# A helical minibinder against an actinomycete sigma-70 factor

The surface this binder covers is mostly helical: a patch of leucine, valine, alanine and tryptophan side chains bordered by charged ones. It belongs to a DNA-directed RNA polymerase sigma-70 factor from Actinomycetes, and the 72-residue binder meets it mainly through helix 1.

Target sequence: MTDAERFTSIYDAHHRQVYGYAVTRAGREHADDVVADTFLVAWRRVREIPATPLPWLLGVARNVARERFRDEVRQGAIAAELRTWIREAEDDVAEHVTDRAAVLHALSGLSEDDRELLTLTAWHGLSARDAARVVGCSTATFFVRLHRARKRLQEAMTATPRTDRRARTALTEEYS

Starting binder: SVSFNEKMIRIMFLWLQFQDAMYKVEGDPEARREAEEIYREIRRRINEARTREELDELQREFNRRFEPYLRR

Predicted complex (target, then binder):
Amino acid sequence: MTDAERFTSIYDAHHRQVYGYAVTRAGREHADDVVADTFLVAWRRVREIPATPLPWLLGVARNVARERFRDEVRQGAIAAELRTWIREAEDDVAEHVTDRAAVLHALSGLSEDDRELLTLTAWHGLSARDAARVVGCSTATFFVRLHRARKRLQEAMTATPRTDRRARTALTEEYS
Amino acid sequence: SVSFNEKMIRIMFLWLQFQDAMYKVEGDPEARREAEEIYREIRRRINEARTREELDELQREFNRRFEPYLRR
């Protein structure tokens, strides 16, 4: 198999997951740049890519996003994306709008490290072992951090009574 | 049509229930494997869904199939 064939196979198999990760780290506006830079690295280093490419690719994407958007990430690029998602959820009159807003509000209140652990496992489907490789910690450490992050998310979701949550958003709930 | 954001939120709800089930069926490797297979299947179908109605049905299907693993 040539380097070009190996690269194409890896790209076809994984570019959607890299894109989804890039959205969660840099927002939709910058995700294509993160993907492009990630796969430029993958092309240059195609012979170094492991048999299970996805954790390696997401590790590269993580580094690309941190280098390109260090100040913007610290200013909460994903928090800004979550605010957009909250507005979209609040504009939807479906019966599940308050639950969607509650999850997004809870995620926006977590630390960036906690959001990363949760999104890698829940949204991107990585095992704890693979996600630990992406963030650069031991699997045991990842399990502890993930457990704590999950508890904090659940607490944030249940600590806001439904009525108070709707009153606090003030846009989609009328007094009954 | 359904947005990327809506699918991700629904997957987060499934994931929370899946994690809860994993703690409840500790010590039963077959139950853990079964629950993991259900979670992965439904998550895949959520990613492929094209309508909100499909997403709602998938959530209801998940709730029914996961009930044995969430009880106690």

All structures and changes in binding here are computed, not measured. Each mutant is built on the best design so far, the incumbent, and replaces it only by ranking higher. Mutations always refer to binder positions.

## Helix 1 and the nonpolar patch

F4E replaces a phenylalanine that rests against target G20 and W85. Grafting it onto the starting design loosens the predicted grip, so F4 stays. The mutant cannot be placed reliably on the target, but a charged carboxylate is plausibly a poor substitute for a ring on this surface.

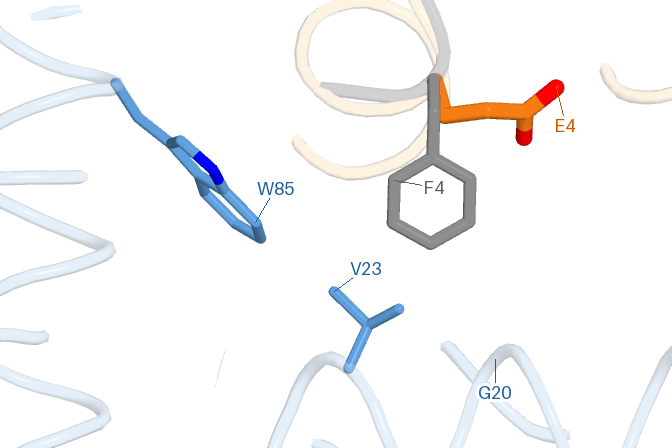
F4E laid onto the earlier design's pose, with the old side chain gray, the new one orange, and target G20, V23 and W85 blue. The close-ups each come from a single predicted structure, whose polar contacts are dashed; the text counts only contacts that most of the models share.

M8W enlarges a methionine that lies against target W123 and shares a backbone hydrogen bond with it. In predicted standing, the mutant about matches the incumbent and is set aside. The tryptophan reaches target T24, W85, L107 and W123 and hydrogen-bonds to T119, while binder M12 loses target L153. Gains and losses may cancel.

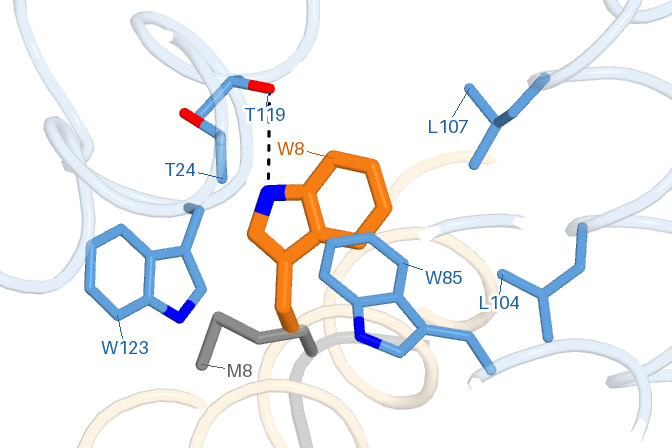
M8W among target T24, W85, L107, T119 and W123.

F13L trims an aromatic residue that contacts target V103 and M157. The computed verdict is an improved binder, which becomes the incumbent. Leucine keeps target V103 and touches D99 in place of M157, suggesting that a smaller hydrophobic side chain fits more comfortably.

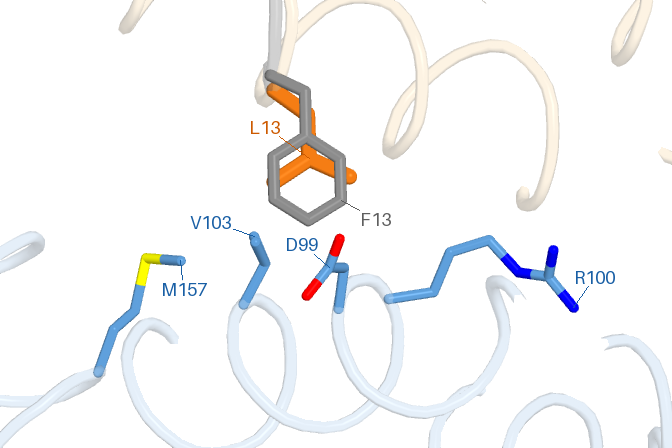
F13L with target D99, R100, V103 and M157.

L16S puts a small polar residue where leucine meets target R150, L153, Q154 and M157. The modelled grip loosens greatly, and L16 is retained. No dependable bound arrangement emerges; serine probably leaves uncovered the nonpolar surface that leucine shields from water.

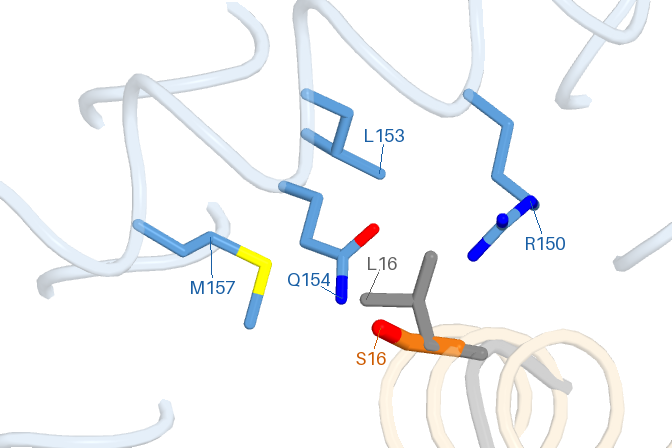
L16S with target R150, L153, Q154 and M157.

I11H changes an isoleucine that only grazes target A122 and W123. The mutant is predicted to outperform the incumbent and takes its place. Histidine settles against target W123, and binder R43 gains a hydrogen bond to the backbone of target A122. A flat ring may suit the tryptophan better than a branched chain does.

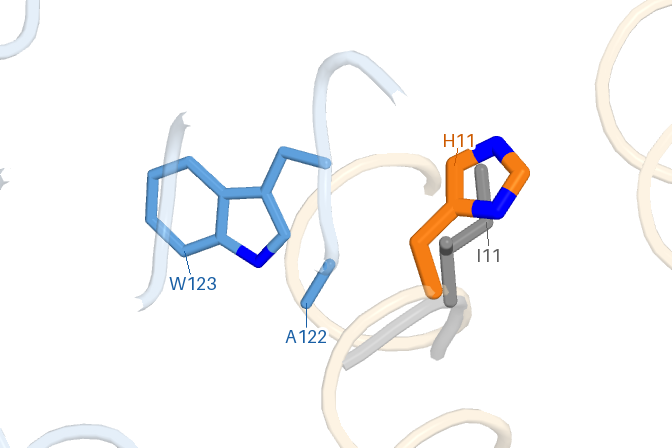
I11H beside target A122 and W123.

W15Y shrinks a ring system that spans target L118, T121, A122, L146 and R150. The prediction is a roughly equivalent binder, so the incumbent stands. Tyrosine gives up target L118 and L146 but hydrogen-bonds to R150, which may compensate. Elsewhere, binder M12 gains target T119, and binder N5 loses its hydrogen bond to target E88.

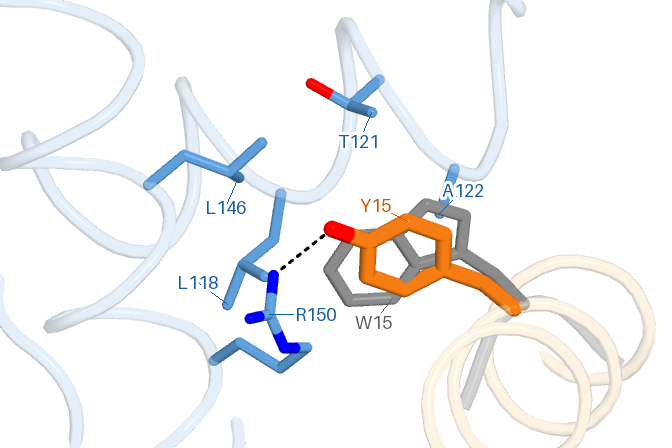
W15Y with target L118, T121, A122, L146 and R150.

W15Q exchanges the same broadly packed tryptophan for a flexible amide. This sharply weakens the predicted hold and is dropped. Glutamine hydrogen-bonds to target T121 and still touches A122 and R150. Since tyrosine is tolerated, the likely need is an aromatic face, which a hydrogen bond does not replace.

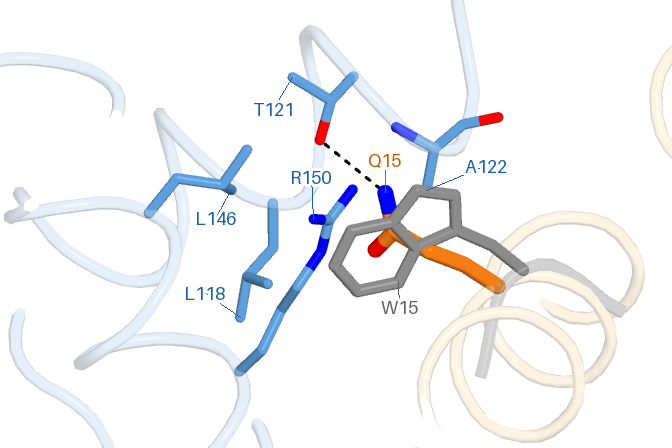
W15Q with target L118, T121, A122, L146 and R150.

## Helix 2 and the target backbone

R43M removes an arginine that hydrogen-bonds to the backbone of target A122 and W123. The mutant underperforms the incumbent in the prediction and is not kept. Methionine, whose side chain cannot donate hydrogen bonds, merely brushes target A122, while binder L13 gains contact with target D99.

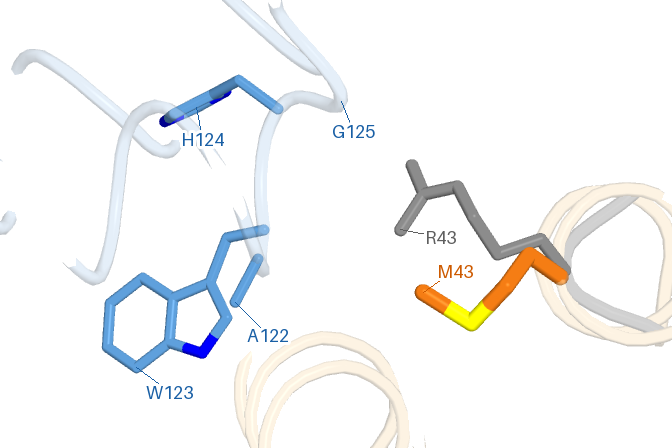
R43M near target A122, W123, H124 and G125.

R43A cuts that backbone-binding arginine down to a methyl group. The computed verdict is an equivalent binder, and R43 remains. Alanine makes no lasting target contact, so the lost hydrogen bonds cannot alone explain the methionine result. Perhaps a long side chain carries a cost here unless it forms those bonds.

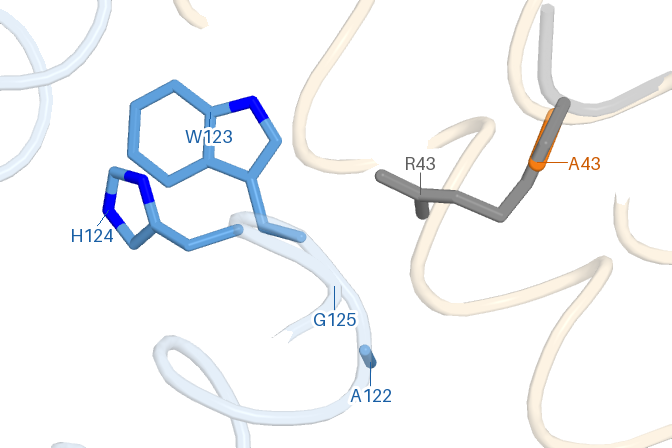
R43A near target A122, W123, H124 and G125.

## The charged borders and the rim around target W123

Y23D places an acid on helix 1, where the incumbent's tyrosine has no persistent target contact. Adding it tightens the predicted grip, and it is carried forward. Aspartate forms salt bridges with target R150 and K151, and binder L16 gains contact with R150. Complementing this basic patch is the probable benefit.

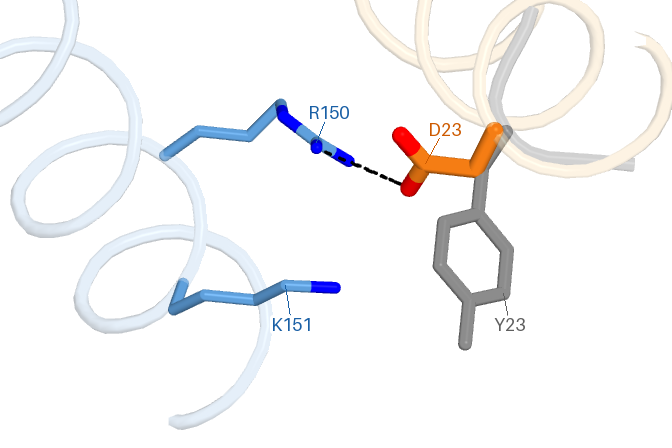
Y23D with target R150 and K151.

R10Y replaces an arginine that sits close to another positive charge, target R100. The mutant ranks above the incumbent in predicted binding and succeeds it. Tyrosine lies against target R100, plausibly turning repulsion into packing. Binder F4 also shifts from target G20 and W85 to Q17 and W123, so the effect may extend beyond one site.

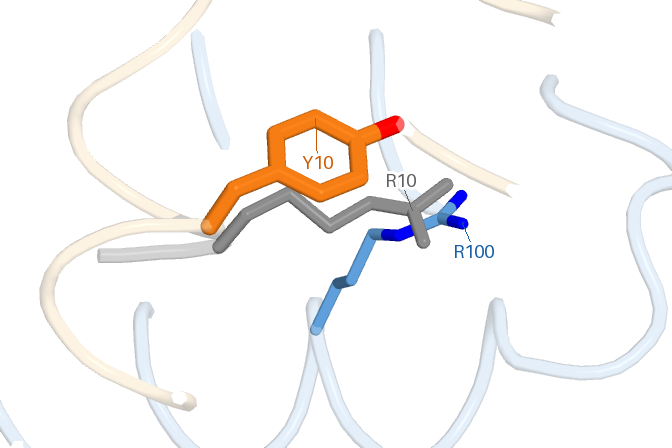
R10Y beside target R100.

R52A shortens a helix 3 arginine that only skims target D92. The prediction is an impaired binder, so R52 stays. Alanine has no stable partner on the target, and binder F4 slips from target Q17 and W123 back toward G20. Even a loose attraction to target D92 may help position the binder.

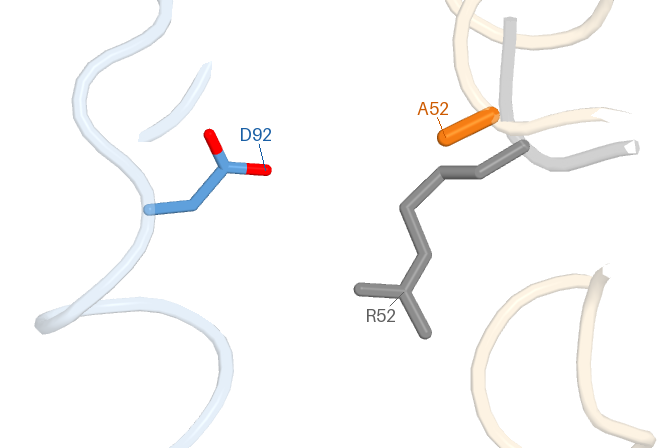
R52A near target D92.

R43Q offers a neutral amide in place of the arginine bonded to the backbone of target A122 and W123. The modelled grip loosens, and the incumbent holds. Glutamine only grazes target A122 and G125, and binder M8 loses target L107. Like methionine, it may take up room without supplying arginine's bonds.

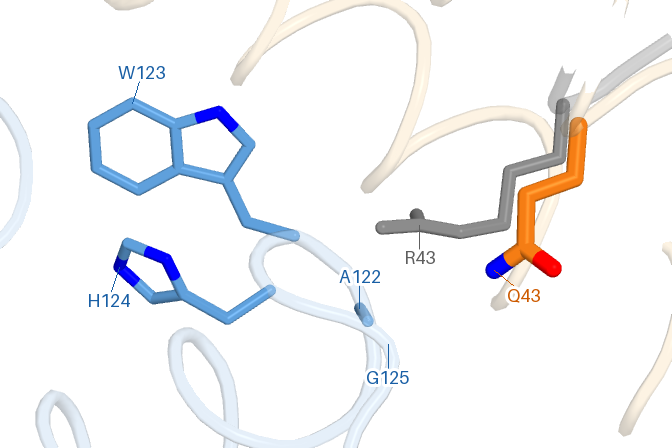
R43Q near target A122, W123, H124 and G125.

D56E lengthens a helix 3 acid that pairs with target R100 while lying near the acidic target D92. It is predicted to underperform the incumbent and is discarded. Glutamate loses the salt bridge but stays near the like charge, which probably explains why so conservative a change costs something.

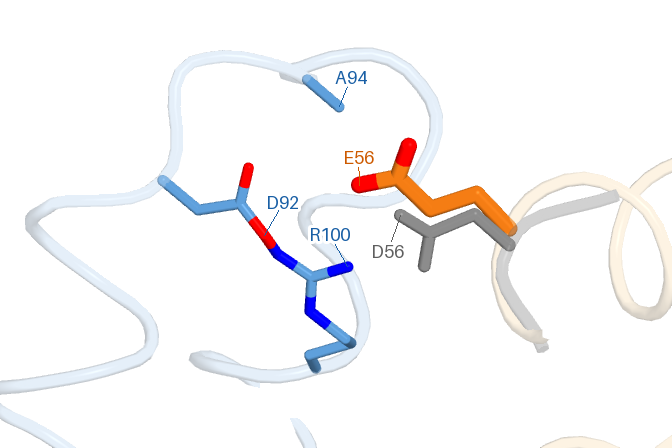
D56E with target D92, A94 and R100.

H11N removes the ring that rests on target W123. The computed verdict is a weaker binder, and H11 is kept. Asparagine makes only glancing contact with target A122 and W123, as isoleucine does, supporting the idea that the ring matters more than polarity. Binder F4 also loses target Q17 and H124.

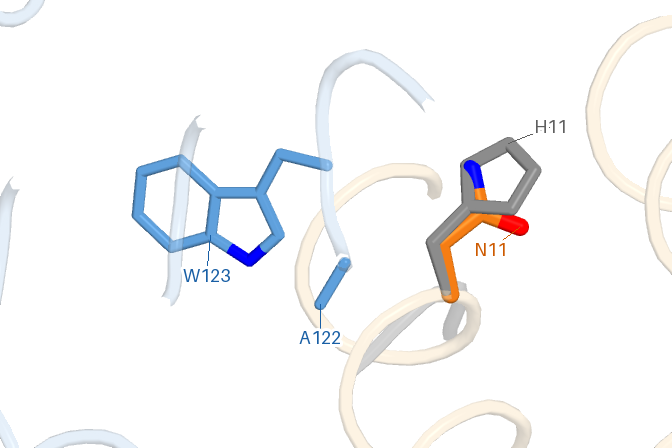
H11N beside target A122 and W123.

R52L substitutes a hydrophobic residue for the arginine at the edge of target D92. Grafted onto the incumbent, it weakens the expected hold and is left behind. Leucine contacts target R100, but binder F4 loses target H124 and its backbone hydrogen bond with W123. As with alanine, altered seating of helix 1 may contribute.

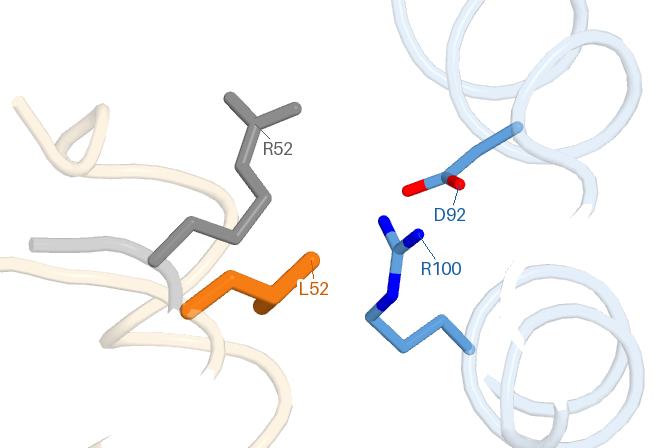
R52L with target D92 and R100.

## Along the faces of helices 1 and 3

F4Y/I9P/W15Y alters several turns of helix 1. In the incumbent, F4 meets target Q17, W123 and H124; I9 meets target R100, V103 and L104; and W15 covers target L118, T121, A122, L146 and R150. The combination outperforms the incumbent in the prediction and is adopted.

Binder Y4 adds contact with target R16 and a hydrogen bond to H124. Binder P9 lets go of target V103, and binder Y15 of target L118 and L146. Elsewhere, binder Q59 gains a hydrogen bond to target D99, while binder D20 loses a salt bridge to target R150. The new hydroxyl at position 4 could help, but no mutation can be credited separately.

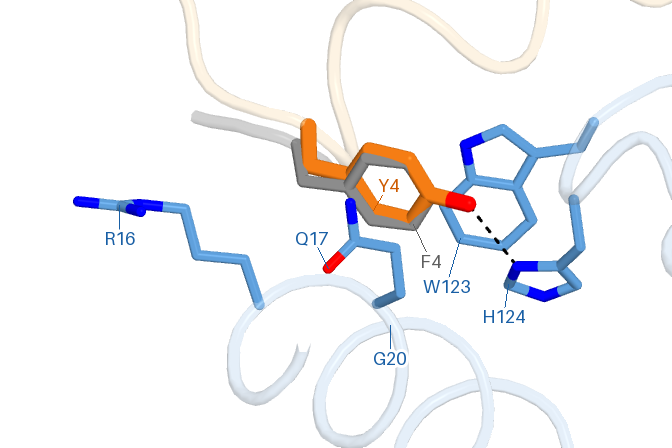
F4Y with target R16, Q17, G20, W123 and H124.

R52Q/D56I/R60K changes helix 3. Binder R52 now forms a salt bridge with target D92 close to target R100, binder D56 sits near that same acid, and binder R60 brushes target H96. The predicted verdict is an equivalent binder, leaving the incumbent in place. Binder Q52 grazes target D92 and R100, binder I56 rests on target H96, and binder K60 finds no regular partner. Reduced repulsion and new packing may offset the lost salt bridge.

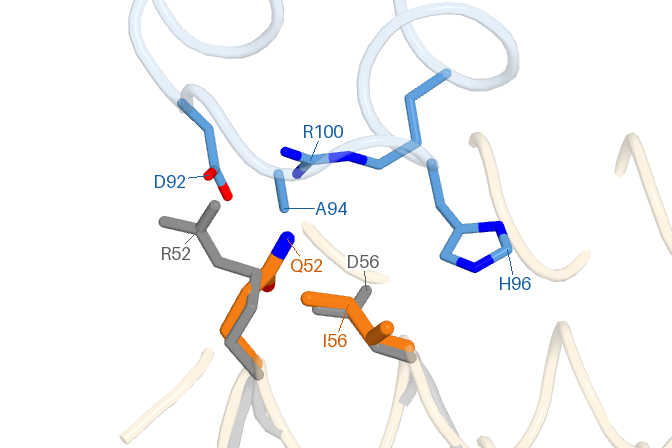
R52Q and D56I with target D92, A94, H96 and R100.

## The whole interface

The best design overall carries F4Y/I9P/R10Y/I11H/F13L/W15Y/Y23D. It ranks far above the start in predicted binding, and its interface is modelled with confidence.

Final binder: SVSYNEKMPYHMLLYLQFQDAMDKVEGDPEARREAEEIYREIRRRINEARTREELDELQREFNRRFEPYLRR

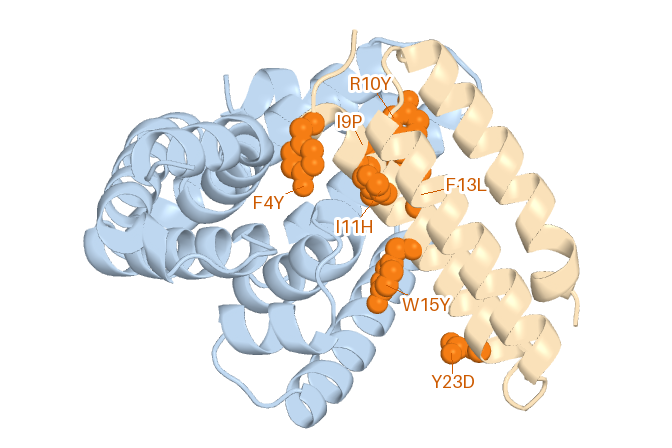
The final complex, with the target pale blue, the binder pale orange, and side chains that differ from the start as orange spheres.

The predictions favor a helix with a nonpolar center. Binder M8, M12, L13 and L16 cover the patch around target V103, L107 and L153, with leucine preferred to phenylalanine at 13. Rings are favored around this center: an aromatic residue at binder position 4, histidine at 11 against target W123, and tryptophan or tyrosine at 15.

At the borders, the predictions favor aspartate at binder position 23, facing target R150 and K151, and tyrosine over arginine at 10, beside target R100. Binder R43, R52 and D56 are reasonable to keep, although alanine at 43 and the combined helix 3 change are tolerated.

The substitutions to avoid most are serine at binder position 16 and glutamine at 15, which bring the largest predicted losses. The predictions also disfavor glutamate at 4 or 56, asparagine at 11, methionine or glutamine at 43, and alanine or leucine at 52.